Engineer: The target is the bacterial protein Glr1374: MFSDLRDLYQEVILDHYKRPRNFGLLEAANREAEGHNPLCGDQVTIYLQVEDGIVKDIRFQGAGCAISTASASLMTDALKGKSVQEVDTLFERFHRLVTDSSAEAGPELGKLAILAGVREYPVRVKCATLAWHTLQAALRGSGAVTTE

The starting minibinder is: GAEMFFEVAEKMMKTIEKQEKKVFKKLSKKKRKKAKKLFKKTMKKIRKLLQESLKEFEEHEDEMSDKEKDKAFLNFVYKKDDIRAEYARIVNNQ

Co-folded model of the target and the binder:
């Protein structure tokens, strides 16, 4: 069981690193923020088109580690078409999954659940959450965020 | 294959260089000079790692499954991430 998850983990990370989903500029973006992880040098920019409380489209750019890139790619894929309330709920659940050793992945996280293993590595937790914190900054109009 | 390994790695390295130029513009003149010198050394280490990884990949490619090829590339990516992290720690502590 554990070895099967580790194999899926590597395959999904590589897939999303080599072929990141929703990568690039978004001309229709009405919200934007930039996030930076000073511990590893990761940087991500999140572009959102939010209309009537719905994330109509979402894209990202940046130079990140394997974990942060895969997290951003998985996040944008999962959140396109979601309401802002659904985004907040998914972020809360994802954050608990990667920070709390007792947290269990629910079905709503889908492929995001593969990132649960990062909770054993505190530095990598910041890699996994950078895109999500940047997304929240974009939704709130903050413009920039850093992780510690 | 080895050609795709190289192409993806080169695209990644160009992306890193482009983003780091933006970071340099936000630094003071003194910090920028130090950061640029260290970044140049960091990228040289990553390119050396790439050359070594490609050599090993090419020597064994014919006997590797698709999964083993993917794992070899991911190993390079993780090692490159470690080199970048060391750079970031030094620059952010100056």
């Amino acid at each position: 069981m554990f070895s099967d998850l580790r194999d899926l983990y590597q395959e999904v990370i590589l897939d999303h690193y080599k072929r990141p989903r929703n990568f690039g500029l978004l001309e229709a973006a009405n919200r934007e923020a930039e996030g930076h992880n000073p511990l590893c040098g990761d940087q991500v920019t999140i572009y959102l088109q939010v209309e009537d409380g719905i994330v109509k489209d979402i894209r990202f750019q940046g130079a990140g580690c394997a974990i942060s890139t895969a997290s951003a790619s998985l996040m944008t894929d999962a959140l396109k078409g979601k309401s802002v309330q659904e985004v907040d709920t998914l972020f809360e659940r994802f954050h608990r999954l990667v920070t709390d050793s007792s947290a269990e992945a629910g079905p709503e996280l889908g492929k995001l659940a593969i990132l649960a293993g990062v909770r054993e590595y505190p530095v990598r937790v910041k890699c996994a959450t950078l895109a999500w914190h940047t997304l929240q900054a974009a939704l709130r109009g903050s413009g920039a965020v850093t992780t510690e | 294959g080895a050609e795709m390994f190289f192409e993806v790695a080169e695209k990644m390295m160009k992306t890193i260089e482009k983003q780091e130029k933006k970071v340099f513009k936000k630094l003071s003149k003194k910090k920028r000079k130090k950061a640029k010198k260290l970044f140049k050394k960091t990228m040289k280490k990553i390119r050396k790692l790439l050359q070594e990884s490609l050599k090993e990949f090419e020597e064994h490619e014919d006997e590797m499954s698709d999964k083993e090829k993917d794992k070899a590339f991911l190993n390079f990516v993780y090692k490159k991430d470690d080199i970048r992290a060391e750079y970031a720690r030094i620059v952010n502590n100056q």

Analyst: All structures and binding effects here are model predictions, so experiments might show something different.

Engineer: Is the L74Y and K80M variant predicted to retain less affinity than the starting design, our parent?

Analyst: Yes, it is predicted to retain less, so the parent stays. In the binder's helix 3, Leu74 rests against target Gln10 and Lys80 hydrogen-bonds to target Tyr17. The variant has no reliable pose, and neither substitution can be blamed alone.

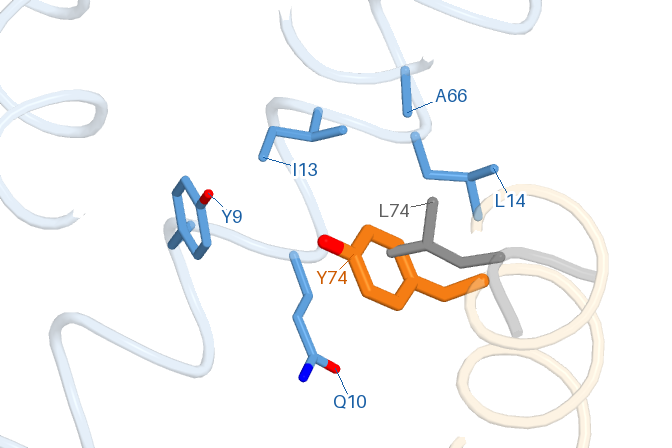
L74Y overlaid on the parent's pose, with the old side chain gray, the new one orange and target residues, including Gln10, Ile13 and Leu14, blue. In every panel, a dashed line is a polar contact in that particular model; some don't hold up in repeat predictions, and the text doesn't count them.

Engineer: Does M4I make this a weaker binder in the model?

Analyst: No, predicted binding is essentially unchanged, and the parent stays. Met4 in helix 1 only grazes target Lys18, and isoleucine makes no lasting contact, so there seems little to lose.

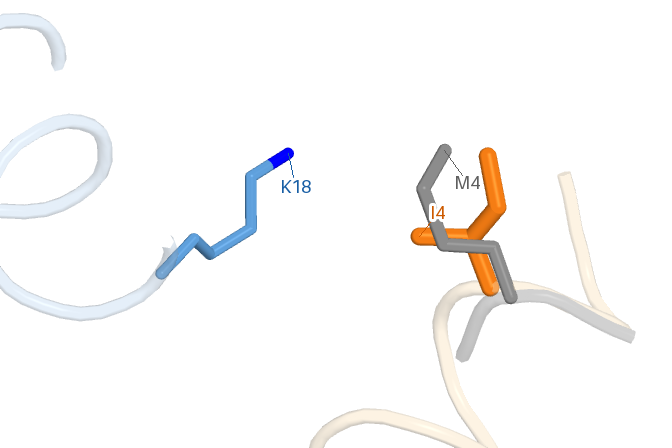
M4I beside target Lys18.

Engineer: Summarise the binding consequence of V23S.

Analyst: Predicted binding is about the same, so it is not kept. Neither valine nor serine at this helix 1 position steadily touches the target.

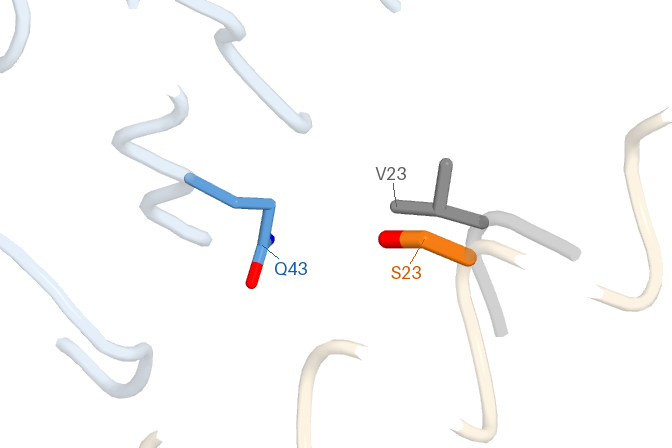
V23S with target Gln43.

Engineer: Can you tell me whether K71I improves or worsens predicted binding?

Analyst: Neither; it looks neutral and is set aside. Lys71 in helix 3 just brushes target Gln10, and isoleucine gives up only that marginal contact.

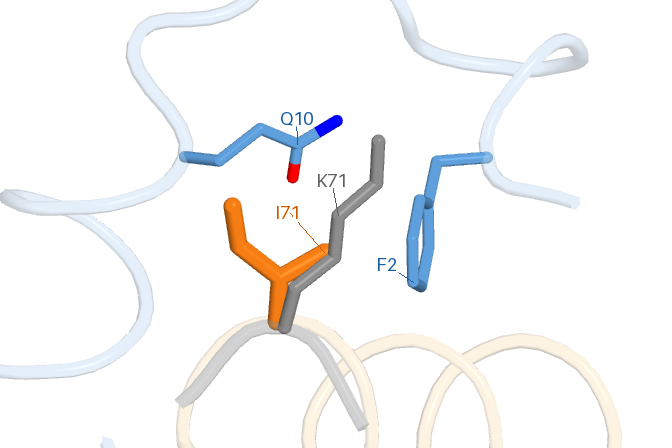
K71I with target Phe2 and Gln10.

Engineer: Predict the effect of A88S on complex formation.

Analyst: It is predicted to have little effect, leaving the parent in place. Ala88 in helix 3 sits against target Cys40, while serine skims the target loop from Pro38 to Gly41. Binder Arg84 also loses its salt bridge to target Asp42, with no evident net cost.

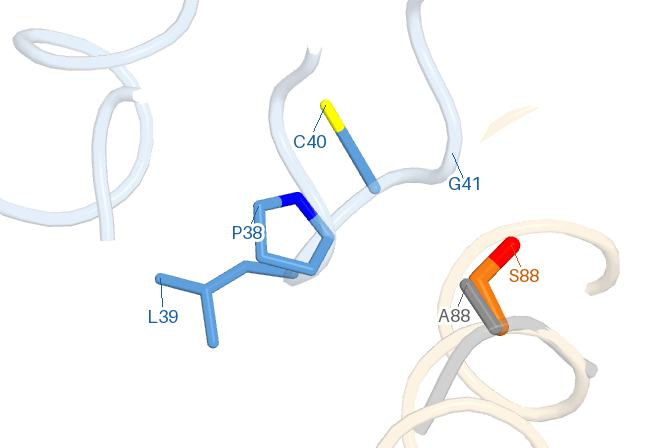
A88S beside target Pro38, Leu39, Cys40 and Gly41.

Engineer: Rate M4I with F73R: helps, hurts, or neutral?

Analyst: Neutral in the prediction, so neither is kept. Ile4 again loses the light touch on target Lys18. Phe73 in helix 3 covers target Leu14, Tyr17 and Lys18, whereas arginine keeps only Leu14, and binder Tyr78 leaves target Ala66. Binder Phe5 takes up the patch Phe73 covered, which may compensate.

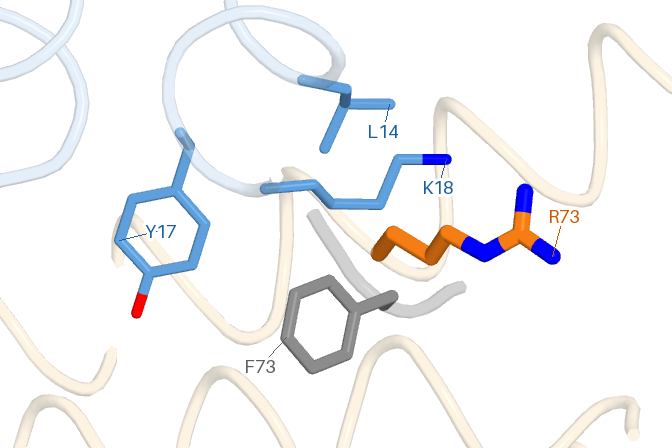
F73R with target Leu14, Tyr17 and Lys18.

Engineer: Is the K71T and D81Y variant expected to retain less affinity than the parent?

Analyst: Yes, far less is expected, and it is dropped. Lys71 hardly touches the target, but Asp81 in helix 3 lies against target Cys65 and hydrogen-bonds to the backbone of Ala66. A bulky ring plausibly fits badly there, though the variant has no dependable pose and the substitutions are not separated.

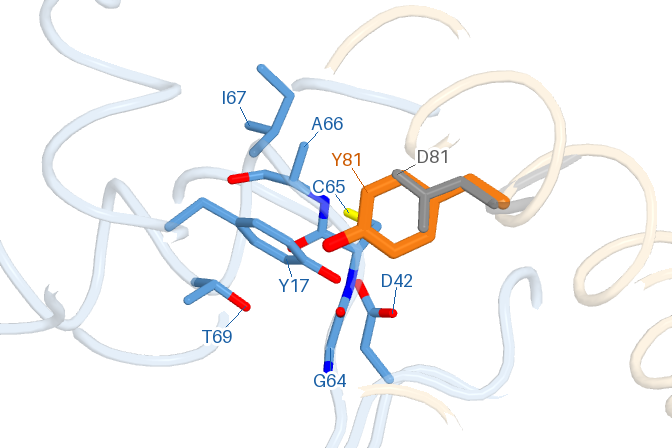
D81Y overlaid on the parent's pose, near target Gly64, Cys65, Ala66 and Ile67.

Engineer: Does M4E weaken predicted binding?

Analyst: No, it is predicted to strengthen it, and this variant becomes the parent. Where methionine only grazes target Lys18, glutamate forms a salt bridge with it. Since isoleucine here is neutral, the complementary charge is the likely reason.

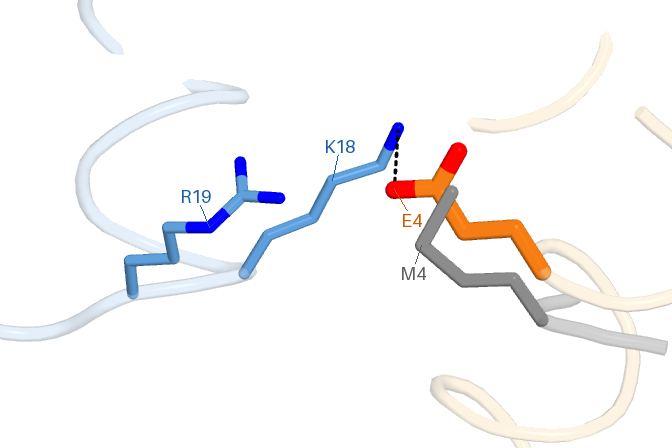
M4E with target Lys18 and Arg19.

Engineer: Summarise what K67I with D81E does to binding.

Analyst: Greatly reduced binding is predicted, so the parent stands. Lys67 in helix 3 has a salt bridge to target Asp7 and a backbone hydrogen bond with Gln10, while binder Asp81 meets target Cys65 and Ala66. The lost charge or the longer acid could matter, but no trustworthy pose shows which.

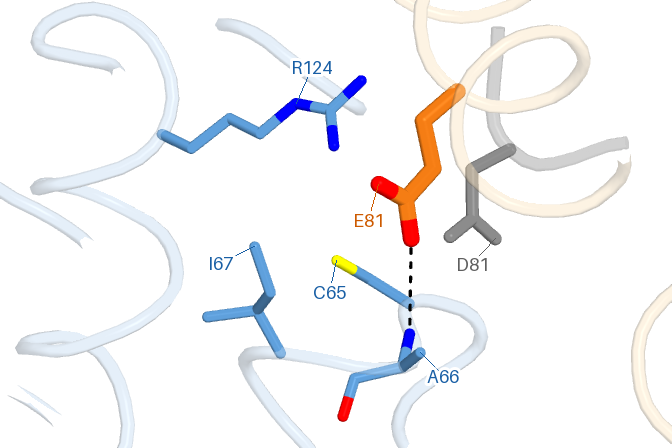
D81E with target Cys65, Ala66, Ile67 and Arg124.

Engineer: Does Q19R with K71L improve or worsen binding?

Analyst: It worsens predicted binding and is not kept. Gln19 in helix 1 contacts target Ala63; arginine adds Gly62 and a hydrogen bond to the Ala63 backbone. Leu71 settles against target Phe2, Leu5 and Gln10, where lysine only brushes Gln10. These added contacts do not explain the decline.

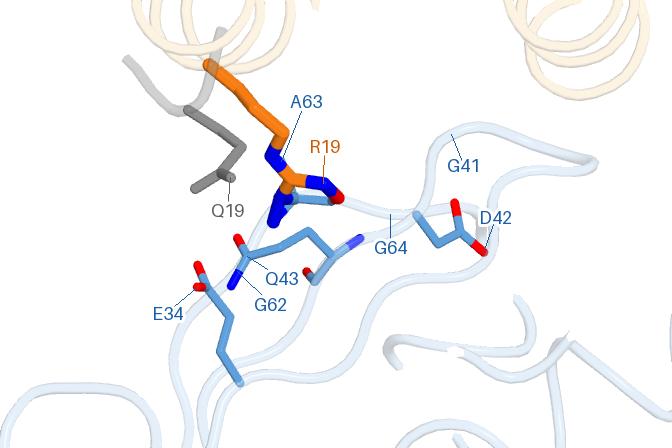
Q19R near target Gln43, Gly62 and Ala63.

Engineer: Predict how K26N with R84H affects complex formation.

Analyst: It is predicted to be disfavoured, so both are dropped. In helix 1, Asn26 loses the lysine's salt bridge to target Glu34. Arg84 in helix 3 pairs with target Asp42 and hydrogen-bonds to the backbones of Gly41 and Ala63, while histidine bonds only to the Cys40 backbone. Lost reach and charge at either position could be responsible.

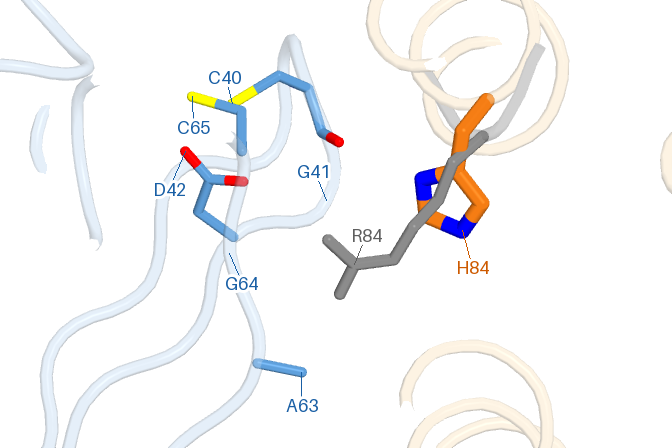
R84H with target Cys40, Gly41, Asp42 and Ala63.

Engineer: Rate Q19M: helps, hurts, or neutral?

Analyst: Neutral, as modelled, so Gln19 stays. Methionine spreads beyond target Ala63 to Asp42, Gln43, Gly62 and Gly64. That surface is largely polar groups and backbone, which may offer a hydrophobic side chain little reward.

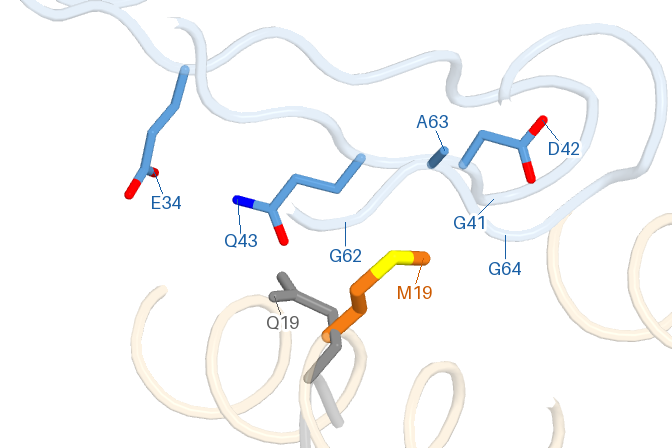
Q19M with target Asp42, Gln43, Gly62, Ala63 and Gly64.

Engineer: Does the V77R and K80L variant retain less predicted affinity than the parent?

Analyst: Yes, far less is predicted, and it is discarded. Val77 in helix 3 presses on target Tyr17, and binder Lys80 hydrogen-bonds to the same residue. A long, charged arginine may disrupt that packing, and leucine cannot make the bond, but the variant's pose is too uncertain to tell.

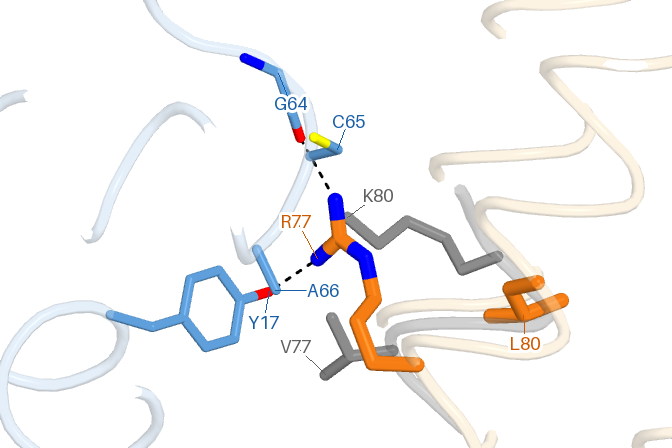
V77R and K80L near target Tyr17, Cys65 and Ala66.

Engineer: Does T15E with V23L make a weaker binder in the model?

Analyst: No, a stronger one is predicted, and both join M4E in the parent. In helix 1, Glu15 lies against target Ala63 just as threonine does, and Leu23 gains a faint touch on target His36. These small differences do not explain the gain or show which substitution supplies it.

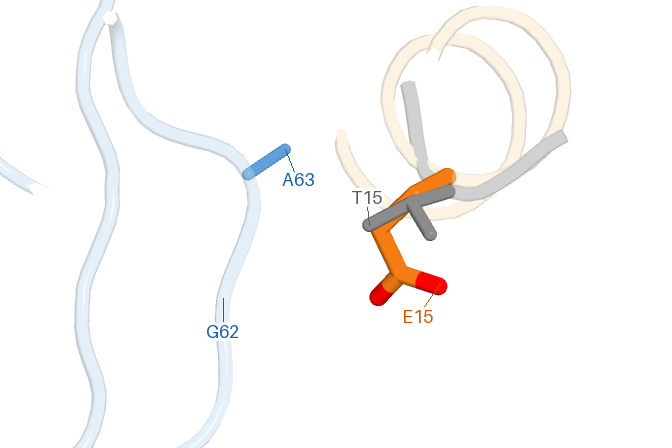
T15E beside target Gly62 and Ala63.

Engineer: Summarise the binding consequence of K80L alone.

Analyst: Predicted binding is about unaltered, so Lys80 stays. Its hydrogen bond to target Tyr17 disappears, as do binder Met12's contact with that ring and the salt bridges from binder Lys26 and Lys67. Perhaps in compensation, binder Lys71 settles on target Gln10, and binder Leu74 on target Ile13 and Leu14. This points to V77R as the trouble in the earlier pair, although the parent differs.

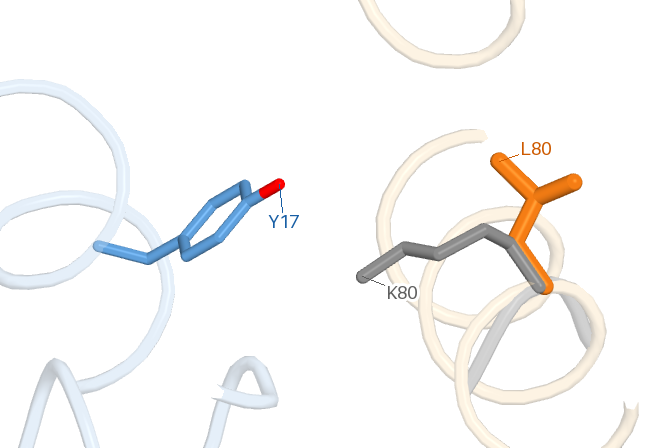
K80L beside target Tyr17.

Engineer: Can you tell me whether M12K with A88S improves or worsens binding?

Analyst: It improves predicted binding, and both are carried forward. Lys12 in helix 1 keeps methionine's packing against target Tyr17 and adds a hydrogen bond to its backbone. Ser88 trades alanine's contact with target Cys40 for hydrogen bonds to the backbones of Pro38 and Gly41. A88S alone is neutral in the starting design, but lacks those bonds there, so either substitution may contribute.

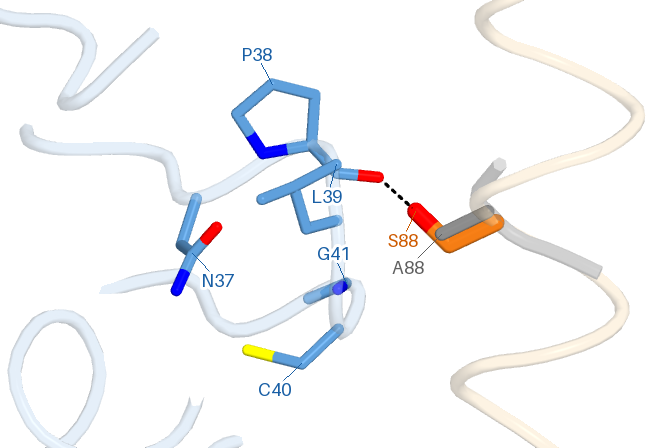
A88S beside target residues Asn37 to Gly41.

Engineer: Predict the effect of D81E with R84K on complex formation.

Analyst: It is predicted to be disfavoured, and the parent stays. Glu81 keeps aspartate's contacts and adds a salt bridge to target Arg124, but Lys84 loses arginine's hydrogen bonds to target Gly41 and Ala63, merely skimming Cys40 and Gly41. Binder Gln19 gains a bond to target Gly41, and binder Ser88 shifts from target Pro38 to Cys40, while binder Tyr78 and Lys80 let go of target Ala66 and Tyr17. Both substitutions preserve charge, so side-chain shape probably matters here.

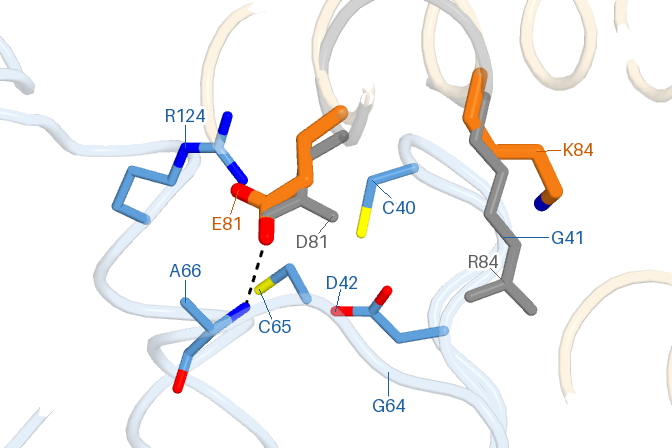
R84K and D81E with target Cys40, Gly41, Cys65, Ala66 and Arg124.

Engineer: Rate K12F with K67H: helps, hurts, or neutral?

Analyst: It hurts predicted binding greatly and is not kept. Phe12 still lies against target Tyr17 but loses the backbone hydrogen bond, and binder Lys26 parts from target Glu34. Position 67 only grazes target Glu11 with either residue. That makes K12F the likelier cause, though it is not isolated.

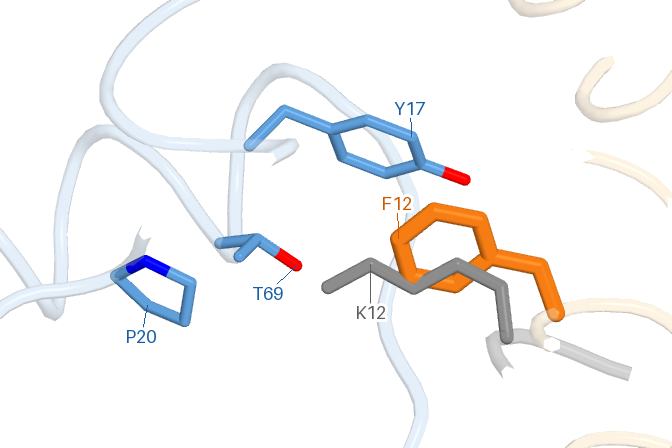
K12F with target Tyr17, Pro20 and Thr69.

Engineer: Which design comes out best overall?

Analyst: The one carrying M4E, M12K, T15E, V23L and A88S, which has a confidently modelled interface and is predicted to bind far better than the start. Its sequence is: GAEEFFEVAEKKMKEIEKQEKKLFKKLSKKKRKKAKKLFKKTMKKIRKLLQESLKEFEEHEDEMSDKEKDKAFLNFVYKKDDIRAEYSRIVNNQ

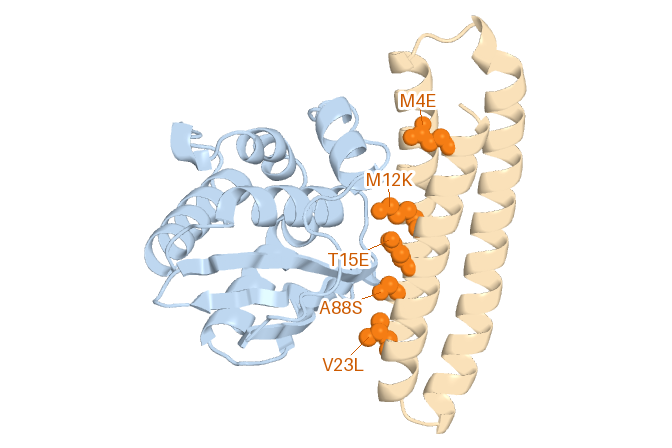
The whole final complex, with the target pale blue, the binder pale orange and side chains that differ from the start as orange spheres.

Engineer: What does this target want from a binder?

Analyst: The predictions favour hydrophobic packing on the target helix bearing Gln10, Leu14 and Tyr17, supplied by binder Phe73, Leu74 and Val77. Beside it, they favour an acid at binder position 4, which pairs with target Lys18 and Arg19 in the final design.

They also favour side chains that hydrogen-bond to the target's backbone: binder Lys12 to Tyr17, a short Asp81 to Ala66, a long Arg84 to Gly41 and Ala63, and a small Ser88 to Pro38 and Gly41. Those preferences, like the one for binder Glu15 with Leu23, are inferred from paired substitutions.

The predictions argue against arginine at binder position 77, an aromatic ring at 12 and perhaps 74, and replacing Asp81 or Arg84, even with the same charge. Extra contacts alone, as at binder positions 19 and 71, bring no predicted gain.